Tuning a nanobody against a PilZ domain protein

The target is a PilZ domain-containing protein from Planctomycetota: MTTHDETVHGTGFISSTLSISGGSPLDGSATLFQLDGERFGEMHSLVELAISDQALEGRTAAPLSAGAAVSLGFEAPGTPARHGEVVKCDPCGEGWRIGIRLADAA

The starting binder is a nanobody, numbered sequentially along its chain: DVQLVESGGGVVQPGGSLRLSCVASGYTSGIYAMGWYRQAPGKEREKVAHIRRLGRISYADSAKGRFTISRDESKNTVYLQMNSLRPEDTAAYYCRAFDIVLFAQYWGQGTLVTVSS

Folding the sequences together gives this model.
Amino acid sequence: MTTHDETVHGTGFISSTLSISGGSPLDGSATLFQLDGERFGEMHSLVELAISDQALEGRTAAPLSAGAAVSLGFEAPGTPARHGEVVKCDPCGEGWRIGIRLADAA
Amino acid sequence: DVQLVESGGGVVQPGGSLRLSCVASGYTSGIYAMGWYRQAPGKEREKVAHIRRLGRISYADSAKGRFTISRDESKNTVYLQMNSLRPEDTAAYYCRAFDIVLFAQYWGQGTLVTVSS
Repeated sequence: MTTHDETVHGTGFISSTLSISGGSPLDGSATLFQLDGERFGEMHSLVELAISDQALEGRTAAPLSAGAAVSLGFEAPGTPARHGEVVKCDPCGEGWRIGIRLADAA
Repeated sequence: DVQLVESGGGVVQPGGSLRLSCVASGYTSGIYAMGWYRQAPGKEREKVAHIRRLGRISYADSAKGRFTISRDESKNTVYLQMNSLRPEDTAAYYCRAFDIVLFAQYWGQGTLVTVSS
């Protein structure tokens, strides 16, 4: 395991600004699928993850629409897929900071 | 796992019609959506149409008004009715399914559609 001062890859500034209340850093990336609309089936990588029972934050290269229904798969072992809704998409450097409200785990 | 098998492709003249079928088998209970993609020679694969749980449908602009996607849930089958076919519709057509429980996607092997006079 690397011993970076941050728990995610990338710049320390981005890691320190992507925390969610009550959330914890999650190692590895996530893959996001768009579940509806004209962008159905698009896949996006999310990095610099922070997760709680109710929310996920991460960074992606392309913008996502607020309100988009999404599914998420995680690189981290033992982390089951989740689904939810995009609630935040803010510019962050050359990419976007994404906030996702998670549906209850099944 | 899920297996997808397409059928219904062929050679038709411009203005003609074809109906593609995609049969899903295996553990289908987690499938959230099924749809059709196509890839012409030298081009990227593109979405054509999809249908998700509760019957919500979406079409690419190139398909609107000419193609109709539908599903027979009793047979785990999704159809693409293609009308008013044009030479630019010539492509391999692939069925795709998403399993929301396993976070998995599945592709069929494809069926060829050739529109030529």

Every structure and binding outcome here is a computed prediction, and none has been measured.

How does swapping the binder's F103, in CDR3, for glutamine (F103Q) change binding?

Result: It erodes predicted binding. In the starting design, our template, F103 lies against the target's T31, F33, S71, L72 and G73, a patch of beta strands. With glutamine, the model finds no reliable pose. A flat, nonpolar ring probably covers this surface better than a flexible amide can.

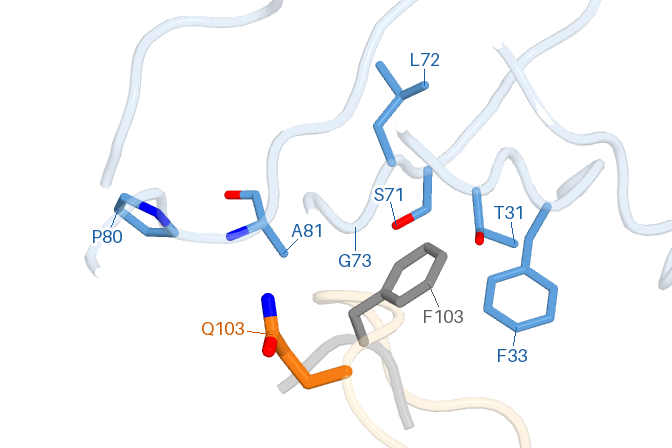
F103Q laid onto the template's pose near the target's T31, F33 and S71 to G73, with the old side chain gray, the new one orange and target residues blue. Only one of the repeated predictions is pictured each time, with dashes for its possible hydrogen bonds; the text follows the consensus of the predictions, so the two can differ.

Does binding drop with A33P/R52K/I100V/F103L?

Result: Yes, it is predicted to drop steeply. In the template, A33 in CDR1 touches the target's F40, R52 in CDR2 forms a salt bridge with target D36, and I100 in CDR3 rests on target L35 and H83. The variant cannot be placed with confidence. Losing the F103 ring is a suspect, but any of the swaps could contribute.

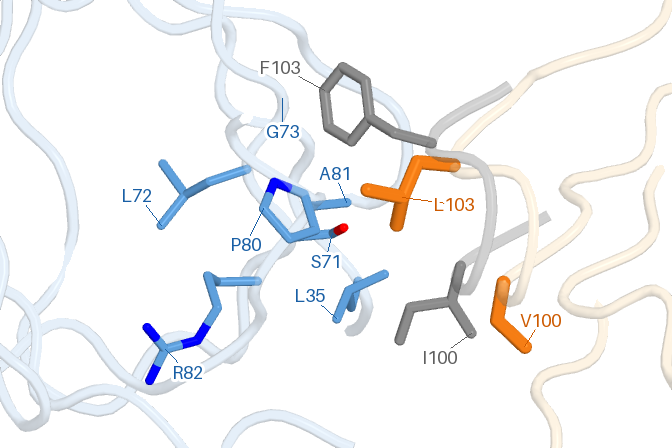
F103L and I100V overlaid on the template's pose, near target L35, S71 to G73 and A81.

Weaker or stronger: the binder with A33W/S58T/F98M/I100H?

Result: Much weaker, by prediction. The template's F98, in CDR3, packs against the target's F33, while S58 in CDR2 only grazes target G37 and E38. No dependable pose survives the swaps. Tryptophan may be too bulky where alanine met target F40, though this design cannot single it out.

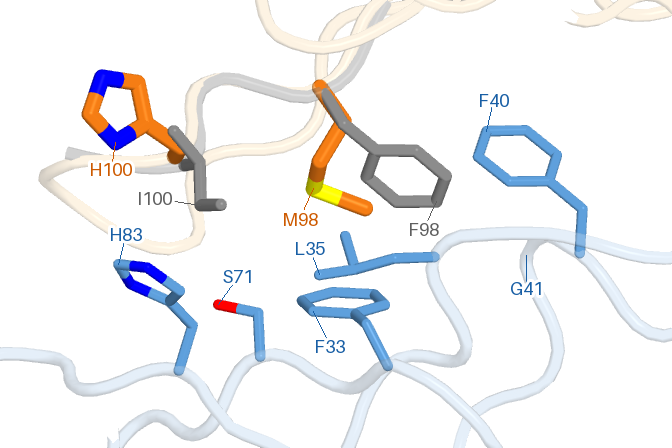
F98M and I100H overlaid on the template's pose, among target F33, L35, F40 and H83.

Does A33D compromise binding?

Result: Yes, predicted binding is badly compromised. This swap alone leaves the model unsure where the binder sits. Alanine's methyl group lay against the target's F40, and pressing a larger, charged group onto that ring would likely cost both room and hydration.

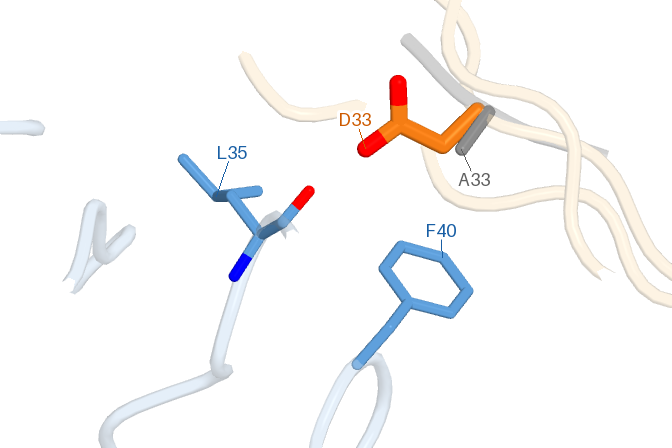
A33D overlaid on the template's pose, beside target L35 and F40.

What does F103P do to binding?

Result: It erodes binding in the model, and no trustworthy pose emerges. Proline is nonpolar, but it has little of phenylalanine's reach across the target's T31, F33 and S71 to G73. It also constrains the backbone, which may distort CDR3.

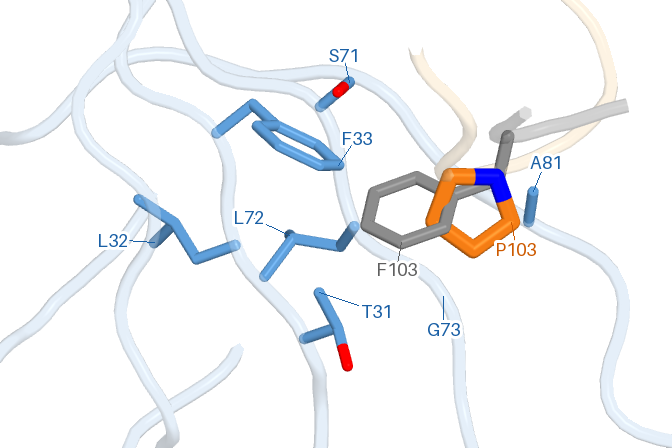
F103P with target T31, F33 and S71 to G73.

Judge Y32W/S58K/R96G/F98G: does binding drop?

Result: Yes, the prediction drops. In the template, Y32 in CDR1 leans on the target's L35, and R96 in CDR3 hydrogen bonds to the backbone of target G41. The variant's placement is uncertain. The glycines strip away the side chains that met target G41 and F33, a plausible cost that cannot be separated from the other swaps.

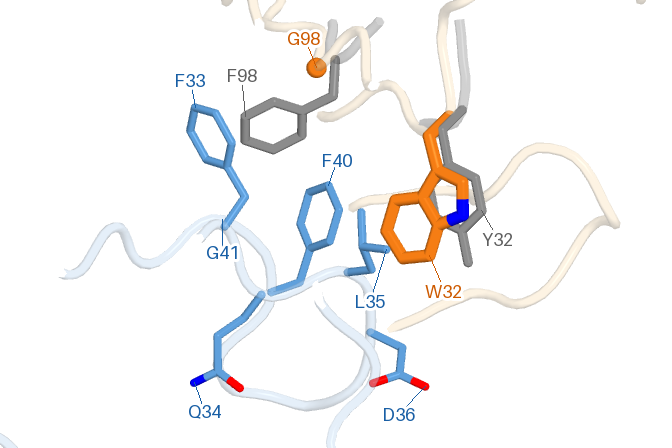
F98G and Y32W overlaid on the template's pose, near target F33, L35, F40 and G41.

Is the binder weaker or stronger with R52T/R96L/F98E/I100W?

Result: Far weaker in the model, with no convincing pose. Threonine cannot keep the salt bridge to target D36, leucine's side chain cannot hydrogen bond to target G41, and glutamate brings charge to target F33. Tryptophan adds bulk by target L35 and H83. Which matters most is unresolved.

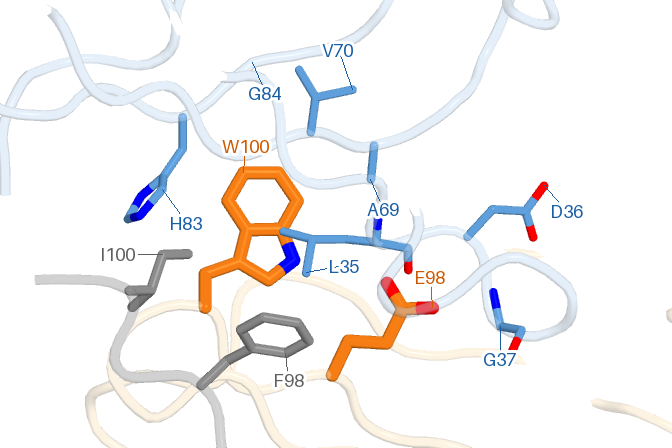
I100W and F98E near target L35, D36 and H83.

Is binding compromised by F98Y?

Result: No, predicted binding is about the same, and the template stays. The pose shifts, and the ring moves from the target's F33 to its L35. The binder's framework residue Y37 picks up target F33, M43 and the G41 backbone. Meanwhile, binder Y32 leaves L35, R52 stops packing on D36, and framework K47 loses its hydrogen bond to the target's E38 backbone. Gains and losses seem to cancel.

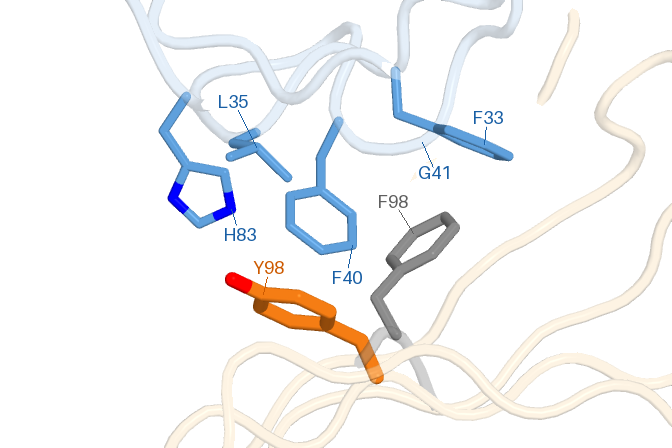
F98Y among target F33, L35, F40 and H83.

How does R56K, in CDR2, change binding?

Result: It boosts predicted binding, and this design becomes the template. Both side chains are positive, and neither makes a lasting contact with the target. The binder's R52 even loses its salt bridge to target D36, so the contacts do not explain the gain.

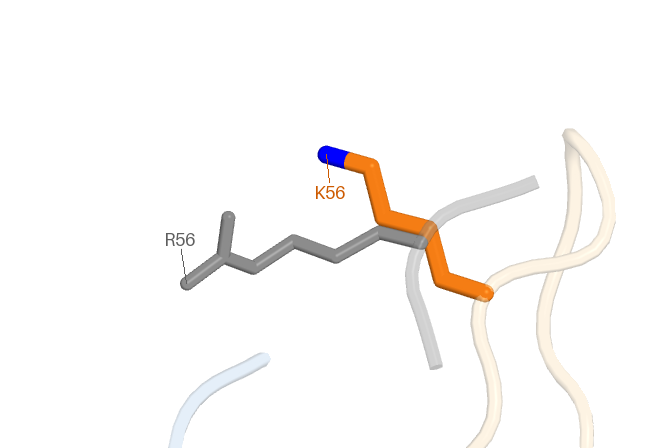
R56K, with no target residue close enough to draw.

Does binding drop when F103L is made on this template?

Result: Yes, modelled binding drops. Here F103 covers its usual strand patch plus target M43. Leucine gives all that up for target H83 as the pose shifts. Binder Y37 gains target G41 and M43, and K47 also meets G41, but Y32 lets go of target L35 and R52 of D36. A greasy side chain alone seems insufficient to hold the original pose.

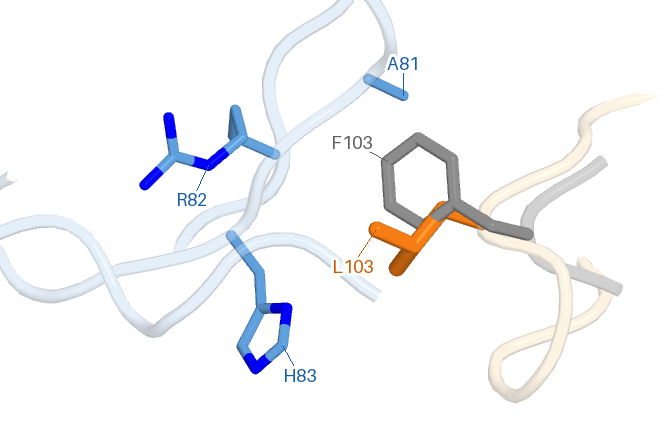
F103L by target A81, R82 and H83, with the old binder laid onto the new pose.

Weaker or stronger: the binder with Q105D, in CDR3?

Result: Predicted to be much stronger, so D105 joins K56 in the template. Glutamine and aspartate both just brush the target's M43, and no new contact accounts for the improvement. The shorter, negative side chain might influence the shape of CDR3, but that is a guess.

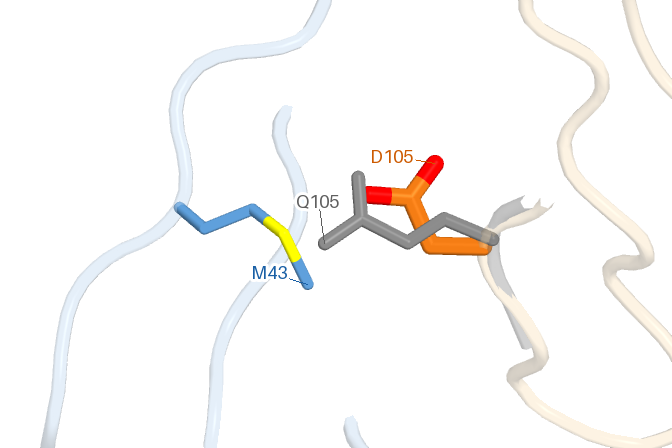
Q105D beside target M43.

Does Y32F/R52M/F98W/F103M compromise binding?

Result: Yes, severely, according to the model, which settles on no reliable pose. In the current template, Y32 and R52 both hydrogen bond to the target's L35 backbone, and the new side chains cannot offer such bonds. Tryptophan must also fit where F98 meets target F33, L35 and S71, and the F103 ring is gone. The blame cannot be divided.

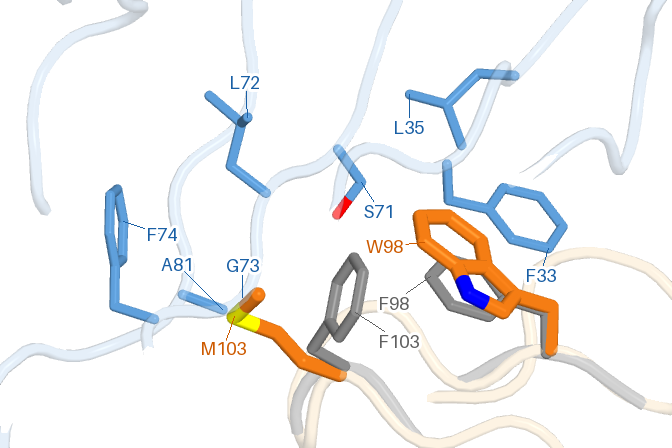
F103M and F98W overlaid on the template's pose, near target F33, L35 and S71 to G73.

What does F103L do to binding with D105 in place?

Result: It sharply erodes predicted binding. The ring's contacts with target T31, F33, M43 and S71 to G73 give way to an uncertain pose. Whatever D105 contributes, it does not appear to replace that broad aromatic surface.

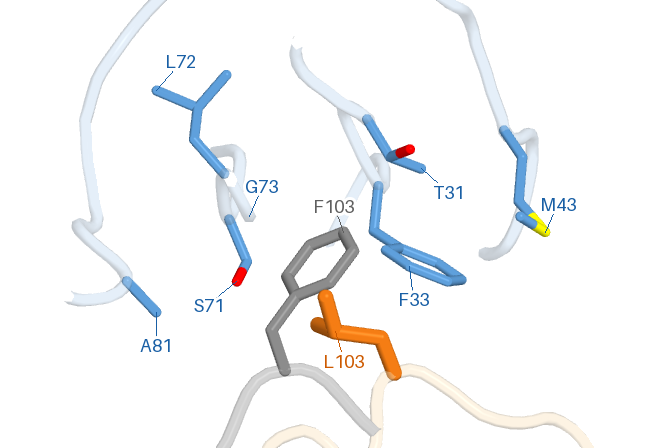
F103L with target T31, F33, M43 and S71 to G73.

Judge R52N: does binding drop?

Result: Yes, the prediction falls a long way. Arginine hydrogen bonds to the target's L35 backbone and lies against its D36 and F40. The shorter asparagine only skims L35 and D36, and binder Y32 loses its own hydrogen bond to L35. In this template, arginine's reach seems to secure the target loop.

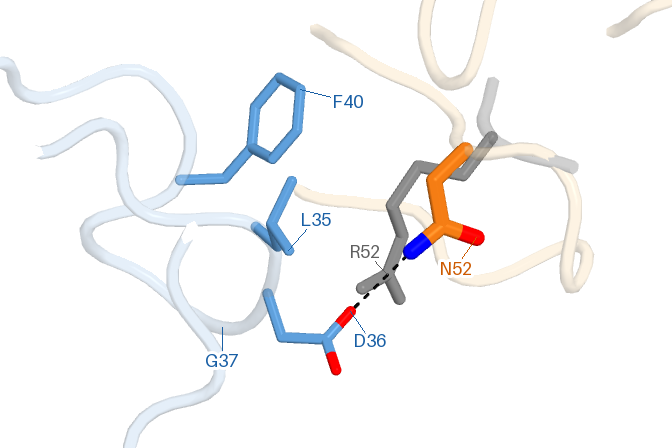
R52N near target L35, D36, G37 and F40.

Is the binder weaker or stronger with R52H?

Result: Much weaker, as computed. Histidine keeps the hydrogen bond to target L35 and the packing on D36. Binder K56 even gains a salt bridge to D36, and I100 gains target H83. However, histidine misses target F40, and binder K47 loses its hydrogen bond to that residue's backbone. A looser hold on F40 may matter, though the contacts hardly explain so large a fall.

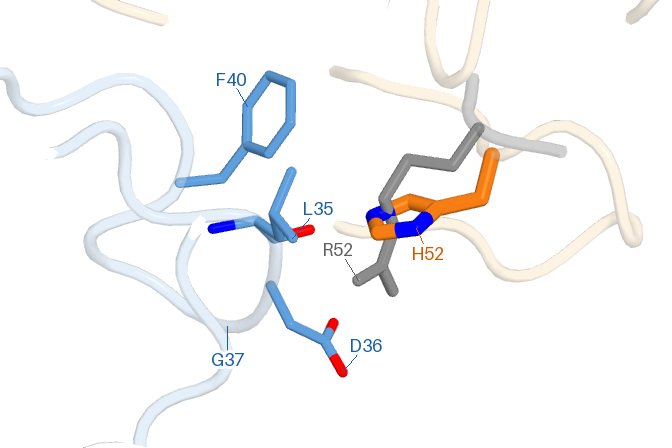
R52H near target L35, D36, G37 and F40.

Is binding compromised by S58N?

Result: No, predicted binding is essentially intact, and the template is unchanged. Serine has no persistent contact here, and asparagine only just reaches target G37. Binder R52 regains its salt bridge to target D36 but leaves F40, while Y32 loses its hydrogen bond to target L35. It looks like an even trade.

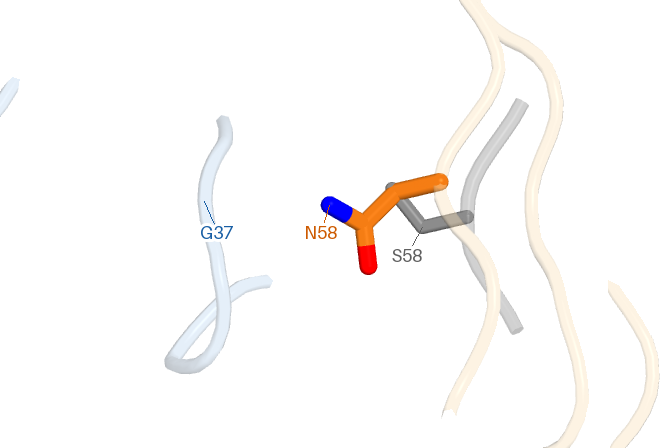
S58N beside target G37.

How does F98H change binding?

Result: It leaves predicted binding about as is, so the template again stays. Histidine keeps the packing on target F33, L35 and S71, and its polar ring adds a hydrogen bond to S71. The binder's H50, in CDR2, gains target D36 and the G37 backbone. Perhaps offsetting this, Y32 and R52 lose their hydrogen bonds to target L35, and R52 moves from F40 to pack on L35.

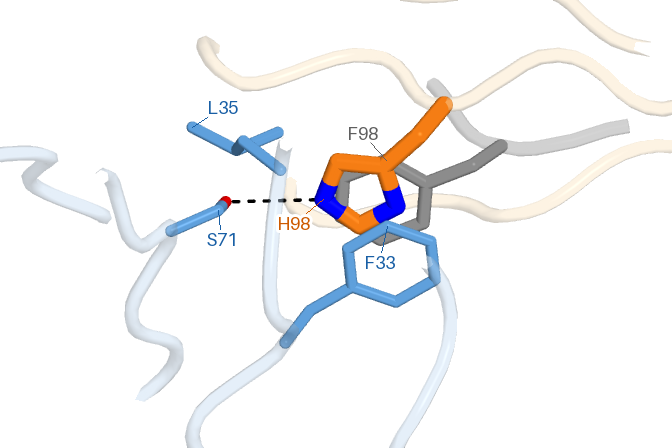
F98H with target F33, L35 and S71.

Does binding drop with R52N/I57T/S58N/F98H?

Result: No, it is predicted to climb, and all these swaps enter the template. H98 again packs on target F33, L35 and S71 and hydrogen bonds to S71. N58 now sits against target G37 and E38, while N52 and, in CDR2 beside N58, T57 make no lasting contact. Binder H50 gains target D36, and K47 packs on target F40 while moving a backbone hydrogen bond from F40 to G37. Binder Y32 loses its hydrogen bond to L35, and F103 leaves M43.

Alone, R52N was very costly, S58N and F98H were neutral, and I57T was never tried. Neighbouring residues may now take over arginine's hold on the target loop, but the credit belongs to the combination.

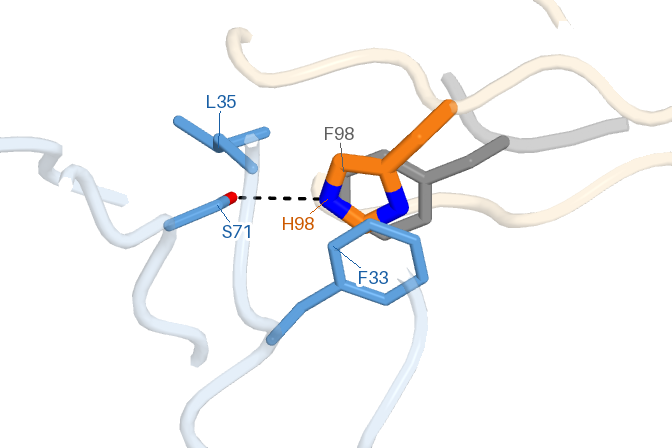
F98H, one of this design's swaps, with target F33, L35 and S71.

The best design overall carries R52N/R56K/I57T/S58N/F98H/Q105D. It has a confidently modelled interface and is predicted to bind far better than the start: DVQLVESGGGVVQPGGSLRLSCVASGYTSGIYAMGWYRQAPGKEREKVAHINRLGKTNYADSAKGRFTISRDESKNTVYLQMNSLRPEDTAAYYCRAHDIVLFADYWGQGTLVTVSS

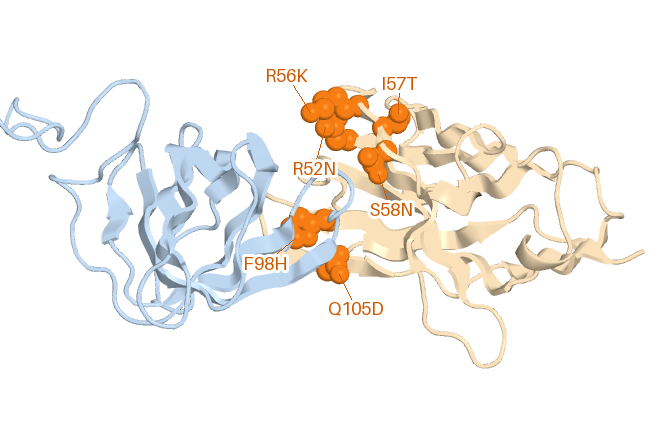
The final complex, with the target pale blue, the binder pale orange and side chains that differ from the start as orange spheres.

So what does this target want? On its strands, the predictions favor phenylalanine at binder position 103, spread over target T31, F33 and S71 to G73. Beside it, position 98 accepts phenylalanine, tyrosine or histidine, the last able to hydrogen bond to target S71. The best design also keeps Y32 and I100 against target L35 and R96 on the target's G41 backbone, though these were never changed singly.

Along the target's D36 to F40 loop, the predictions favor a small, nonpolar A33 against F40, with polar and positive partners nearby: K47, H50, N58 and K56, which forms a salt bridge with target D36 in the best design. K56 and D105 each improved predicted binding when introduced, for reasons the contacts leave open.

The predictions argue against glutamine, proline or leucine at binder position 103 and against aspartate at 33. They also discourage shortening R52 on its own, since asparagine was tolerated there only alongside I57T/S58N/F98H.